Interviewer: The target is an EthD domain-containing protein from Sphingomonadaceae, and its site combines a helix, nearby loops and a little strand.

Target sequence: MKMKLVALTRPQPGREAEYHDWYNNTHLPELVNKFGMAGAQRYKLAAKLMGSDENEFLAIYDIEADDPMAFLGAMGAAAQGGELTQSDAQDFGTCYTALFTEHGERVVPG

Starting minibinder, 84 residues: SEKLKKYAEALVEFAIIILSVLKDKQTPERRFFAALNLLEGVINAVKPGSPELSKEAEQYFYERLRELDPELYEKVMEEIRRRQ

How do they meet?

Designer: The binder's first helix runs along the target's helix, from M69 to Q80, and on to its loop residues Q86, D88 and F92. The binder's following loop and second helix reach the target's Q12, P13, G93 and C95. Every structure and outcome here is computed by a prediction model, with nothing measured in a lab. Each round alters the template, meaning the best design so far.

Interviewer: The first substitution is L11I, in the first helix. What happens?

Designer: L11 has no consistent contact with the target. The variant ranks far higher and becomes the template. I11 only grazes the target's L72, while the binder's A10 now rests on the target's G76. The helix may seat better, though these small changes hardly explain so large a gain.

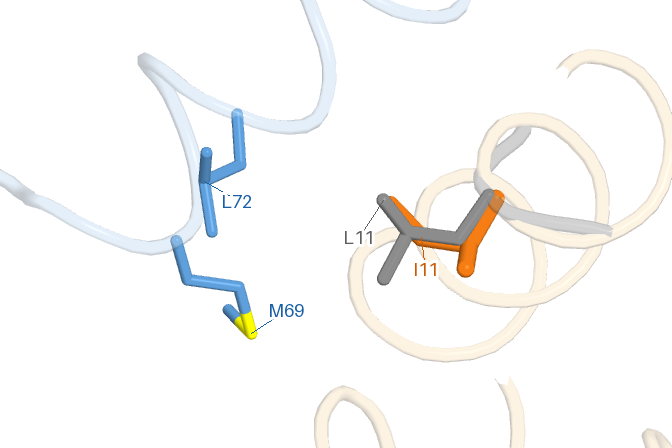
L11I near the target's M69 and L72, with the old side chain gray, the new one orange and target residues blue. The close-ups each come from a single predicted structure, whose polar contacts are dashed; the text goes by what most predictions agree on, which may be fewer bonds.

Interviewer: What about A34L, in the second helix?

Designer: A34 sits against the target's F92. With leucine, predicted binding is much weaker, so alanine stays. The model cannot place this binder reliably; probably the space beside the ring fits little more than a methyl group.

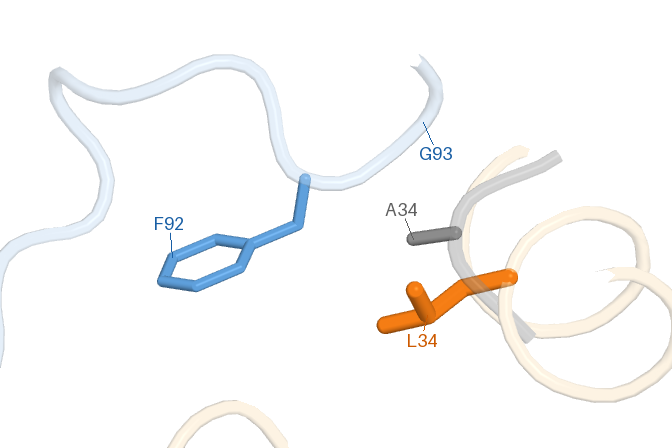
A34L beside the target's F92 and G93.

Interviewer: And N37H, a turn further along?

Designer: N37 hydrogen-bonds to the target's backbone at F92 and C95 and touches its G93. Histidine ranks far lower and is dropped. It bonds to the backbone of the target's G93 and C95 and touches T94, while the binder's Q26 loses its bond to the target's Q12 and the binder's L4 leaves the target's M69. The ring likely cannot reproduce the amide's geometry without shifting the binder.

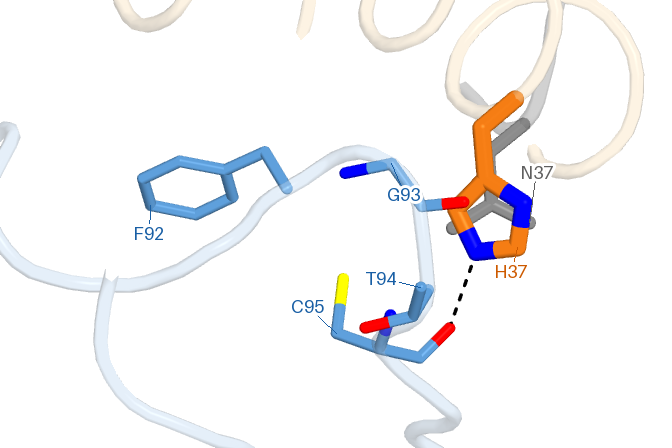
N37H with the target's F92, G93, T94 and C95.

Interviewer: Back in the first helix, what does A10F do?

Designer: A10 lies on the target's G76. The variant is far less likely to bind, by the model, and is set aside. No dependable arrangement emerges, but a rigid aromatic ring may fit poorly between the two helices.

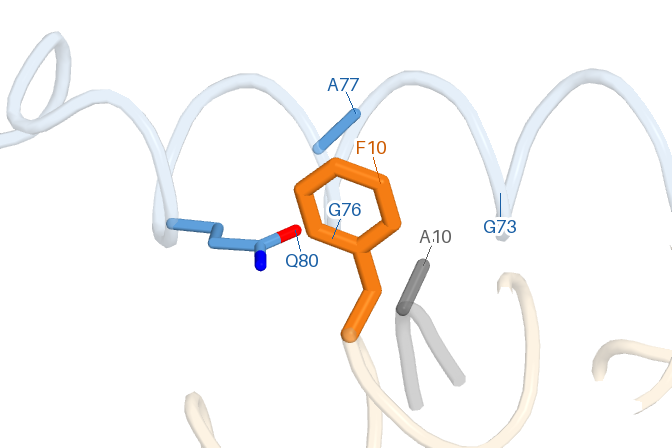
A10F laid onto the earlier design's pose, with the target's G73, G76, A77 and Q80.

Interviewer: How does K25Q fare in the binder's loop?

Designer: K25 lies against the target's D88. Glutamine is predicted to destabilize the complex greatly, so lysine remains. The variant's placement is uncertain. Losing a positive charge beside aspartate could be the cause, although the template shows no salt bridge there.

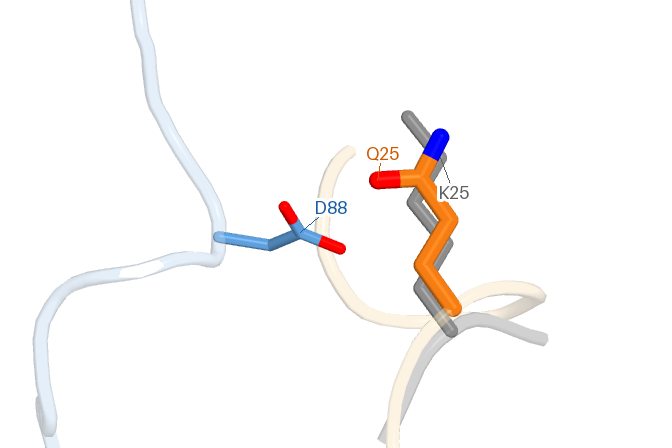
K25Q next to the target's D88.

Interviewer: And V21Y, late in the first helix?

Designer: V21 touches the target's Q86 and D88. Predicted affinity is much lower with tyrosine, and the template stands. There is no trustworthy structure to inspect, but the long, hydroxyl-tipped ring may be hard to accommodate against that loop.

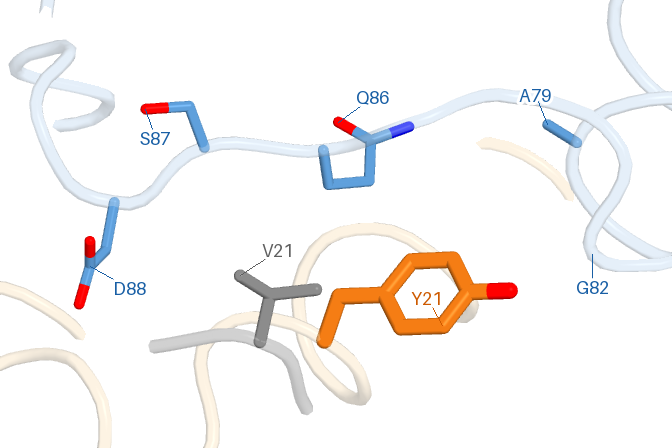
V21Y with the target's A79, Q86, S87 and D88.

Interviewer: What does A34W give?

Designer: This again replaces the methyl group facing the target's F92. It ranks far lower and is discarded. As with leucine, the model finds no convincing way to dock it, which supports the idea of a tight space.

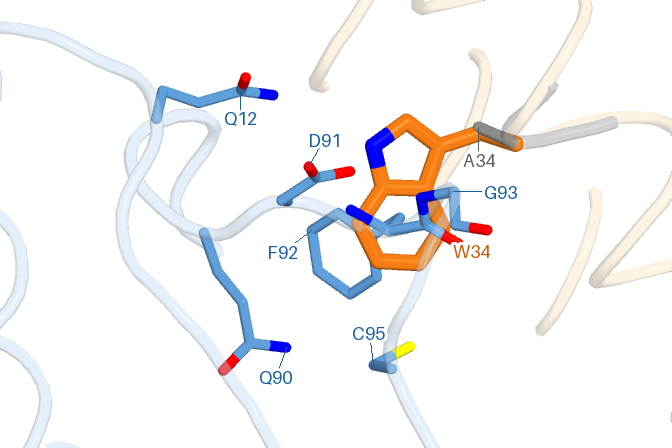
A34W laid onto the earlier design's pose, near the target's Q12, F92, G93 and C95.

Interviewer: How about I18V, in the first helix?

Designer: I18 also leans on the target's F92. Predicted binding is weaker, so isoleucine is kept. Valine still reaches the ring, and the binder's Y7 picks up the target's L72, but with one carbon fewer valine probably covers F92 less fully.

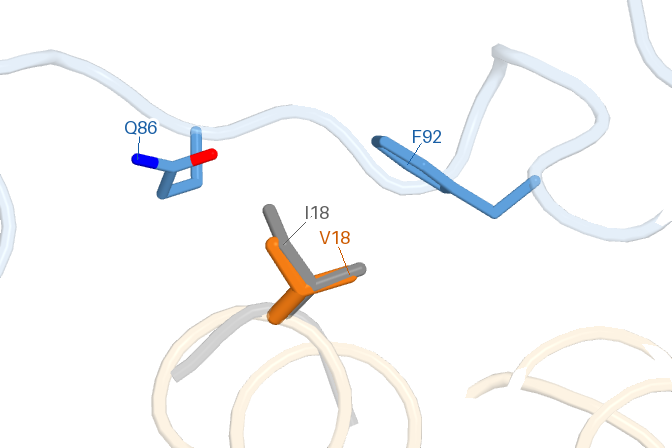
I18V beside the target's Q86 and F92.

Interviewer: And A34V?

Designer: Valine takes over from the alanine against the target's F92. By the model, this design is much less likely to bind, and A34 stays. Its position on the target is again unresolved. Apparently even a small branched side chain is too much here.

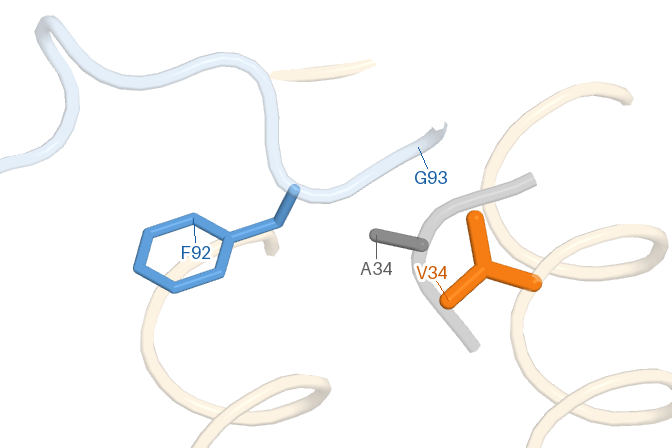
A34V facing the target's F92 and G93.

Interviewer: What happens with Y7N, early in the first helix?

Designer: Y7 rests on the target's M69 and G73. Asparagine ranks higher and joins the template. It keeps both contacts, while the binder's A10 adds the target's G73, and the binder's F14 adds the target's M75 and L84. A smaller side chain plausibly lets the helices settle closer together.

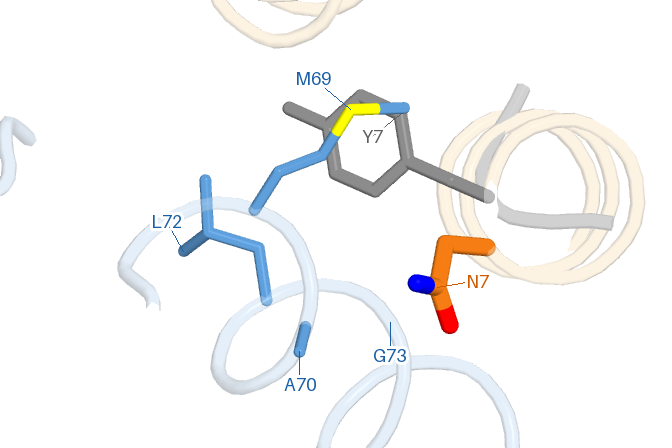
Y7N with the target's M69, A70, L72 and G73.

Interviewer: This round combines F14Y, I17S and V21F. What follows?

Designer: On the target, F14 touches M75, G76, A79 and L84; I17 touches A79, Q80 and Q86; and V21 touches Q86 and D88. Predicted affinity is about the same, so the template is unchanged. Y14 keeps only G76 and A79, S17 just brushes A79, and F21 spans the target's Q86, S87 and D88. Gains and losses may cancel, but this round cannot separate them.

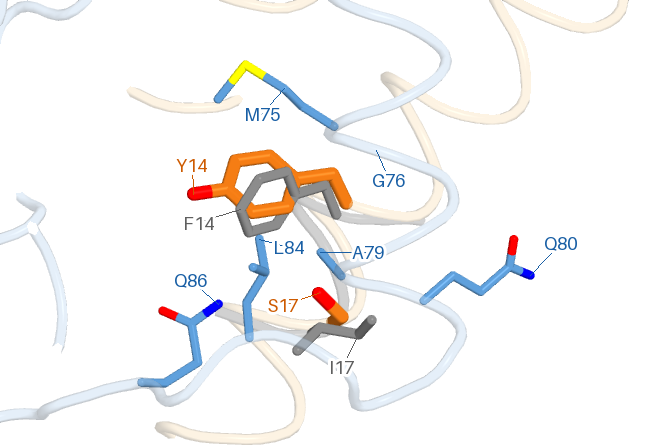
F14Y and I17S with the target's M75, G76, A79, Q80, L84 and Q86.

Interviewer: And I17S alone?

Designer: I17 bridges the target's A79, Q80 and Q86. Serine is predicted to destabilize the complex and is not retained. It hydrogen-bonds to Q86 but gives up the packing, and the binder's F14 loses the target's M75. A polar bond that competes with water probably cannot repay the lost nonpolar surface.

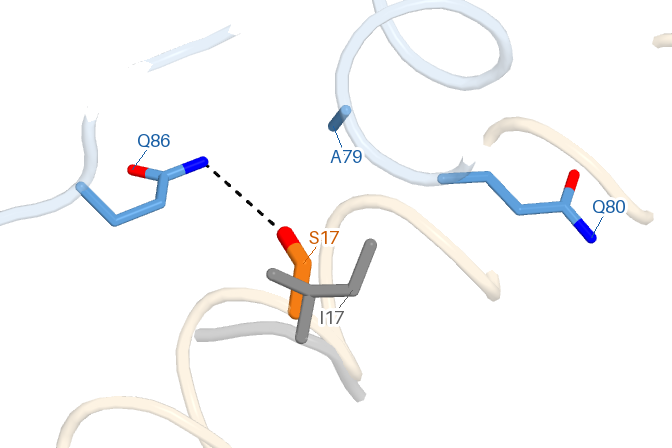
I17S near the target's A79, Q80 and Q86.

Interviewer: What about V21S?

Designer: V21 meets the target's Q86 and D88. The variant ranks about level with the template, which keeps valine. Serine still touches Q86, and the binder's I11 gains the target's M69. Valine's nonpolar bulk seems to add little here.

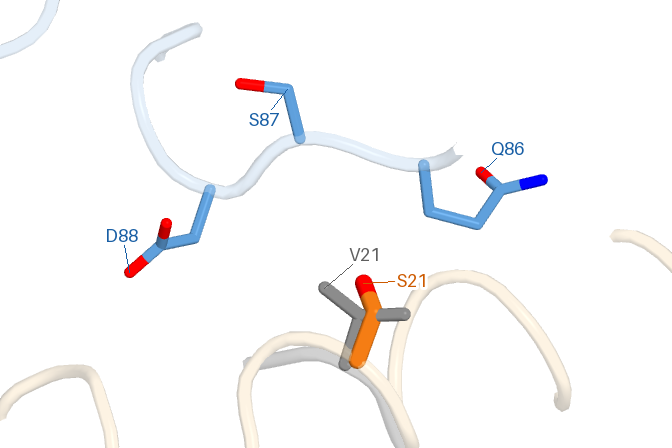
V21S beside the target's Q86, S87 and D88.

Interviewer: How does A10V do?

Designer: A10 now lies over the target's G73 and G76. Predicted binding is far weaker, and valine is rejected. It touches both glycines, but the binder's N7, I11 and F14 lose the target's G73, L72 and M75, respectively. Branching right beside the backbone may wedge the helices apart.

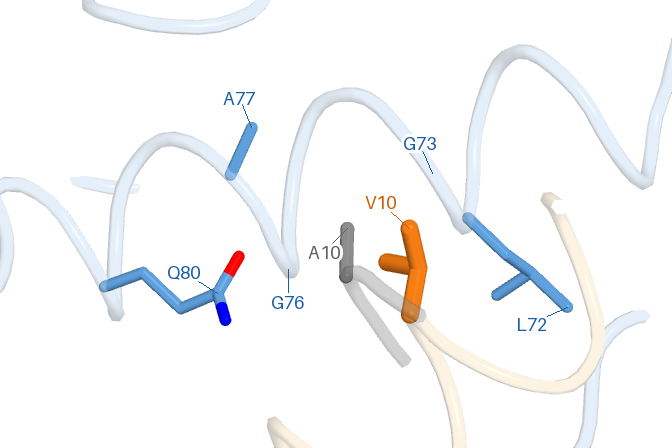
A10V with the target's L72, G73, G76 and A77.

Interviewer: And A10L?

Designer: It replaces the same alanine over the target's G73 and G76. Predicted affinity is higher, and L10 enters the template. Leucine covers both glycines and reaches the target's A77. The binder's I11 gains the target's M69, though the binder's E13 leaves the target's Q80. Leucine branches further out than valine and is more flexible than phenylalanine, so shape probably matters more than size on this flat patch.

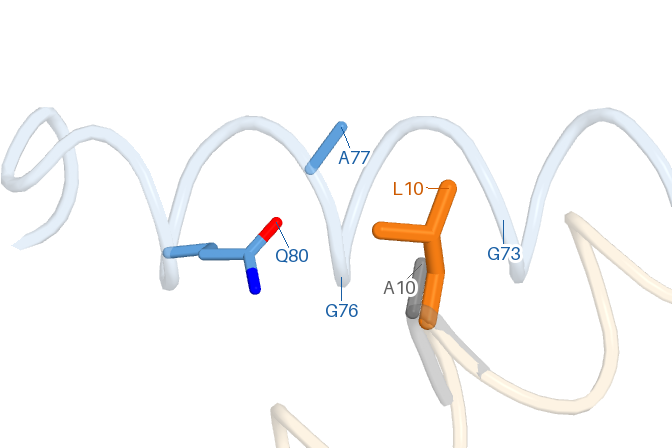
A10L with the target's G73, G76, A77 and Q80.

Interviewer: What comes of F14Y, F33K and G49A together?

Designer: F14 contacts the target's M75, G76, A79 and L84. In the binder's second helix, F33 skims the target's G93, and G49 has no lasting contact. The set is predicted to stabilize the complex, and all three carry forward. Y14 keeps the same partners, K33 still skims G93, and A49 lightly meets the target's M69. The contacts don't explain the gain. Alanine might steady the helix, but no single substitution can take the credit.

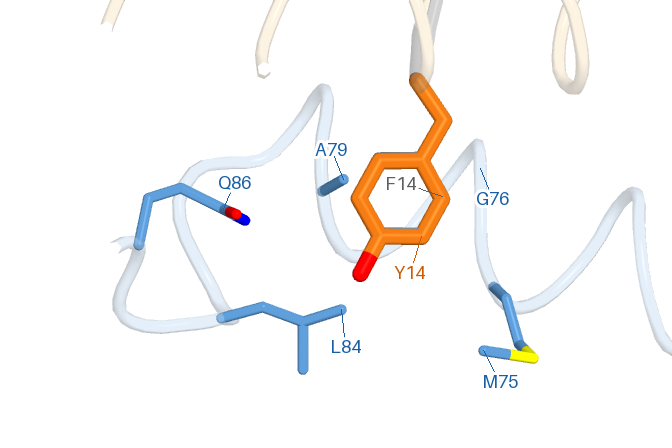
F14Y among the target's M75, G76, A79 and L84.

Interviewer: And K25N, R30S and V46M?

Designer: K25 rests on the target's D88, R30 grazes its Q12 and P13, and V46 lies against its M69. The combination ranks lower and is left behind. N25 hydrogen-bonds to D88, S30 grazes only Q12, and M46 keeps M69. Meanwhile, the binder's Q26 loses a hydrogen bond to D88, and its I11 loses M69. Disturbing the polar contacts around D88 could be responsible, though the three effects are entangled.

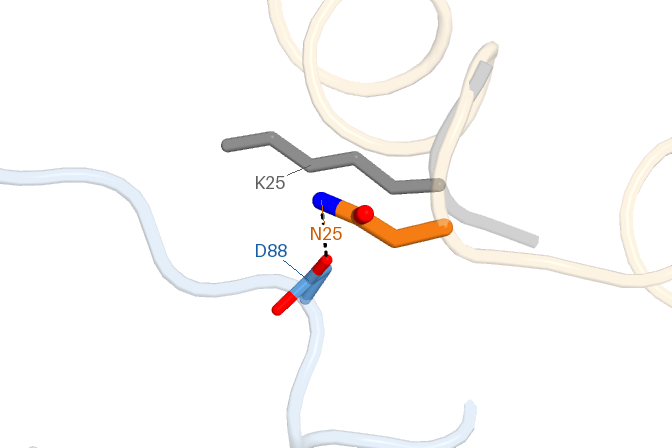
K25N next to the target's D88.

Interviewer: Which design is best overall?

Designer: The one carrying Y7N, A10L, L11I, F14Y, F33K and G49A. It ranks far higher than the start, and its interface is predicted with confidence.

Its sequence: SEKLKKNAELIVEYAIIILSVLKDKQTPERRFKAALNLLEGVINAVKPASPELSKEAEQYFYERLRELDPELYEKVMEEIRRRQ

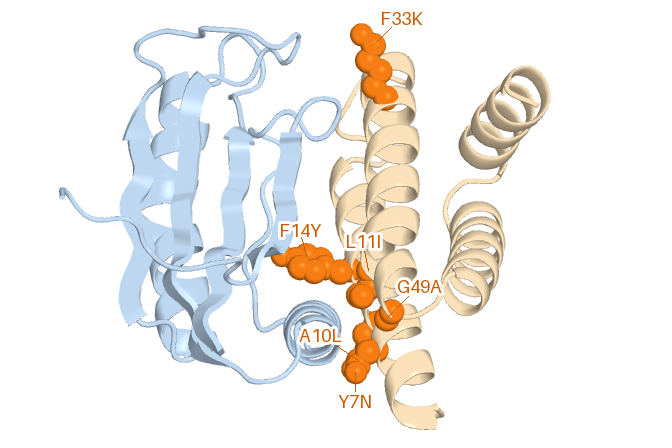
The final complex, with the target pale blue, the binder pale orange and side chains that differ from the start as orange spheres.

Interviewer: So what does this target want from a binder?

Designer: The predictions favor a helix fitted closely to the target's own, from M69 to Q80. On the binder, that means a compact asparagine at 7, leucine at 10, isoleucine at 11 and nonpolar bulk at 17, with an aromatic ring at 14 in every variant. Around the target's F92, they favor isoleucine at binder position 18, alanine at 34 and asparagine at 37 to bond with the target's backbone. Beside the target's D88, they favor keeping the binder's K25 and the hydrogen bonds from Q26.

Binder position 21 accepts valine or serine, and phenylalanine in one combination, but tyrosine is disfavored. The predictions also argue against valine or phenylalanine at 10, shorter side chains at 17 or 18, glutamine at 25, histidine at 37, and every enlargement tried at 34.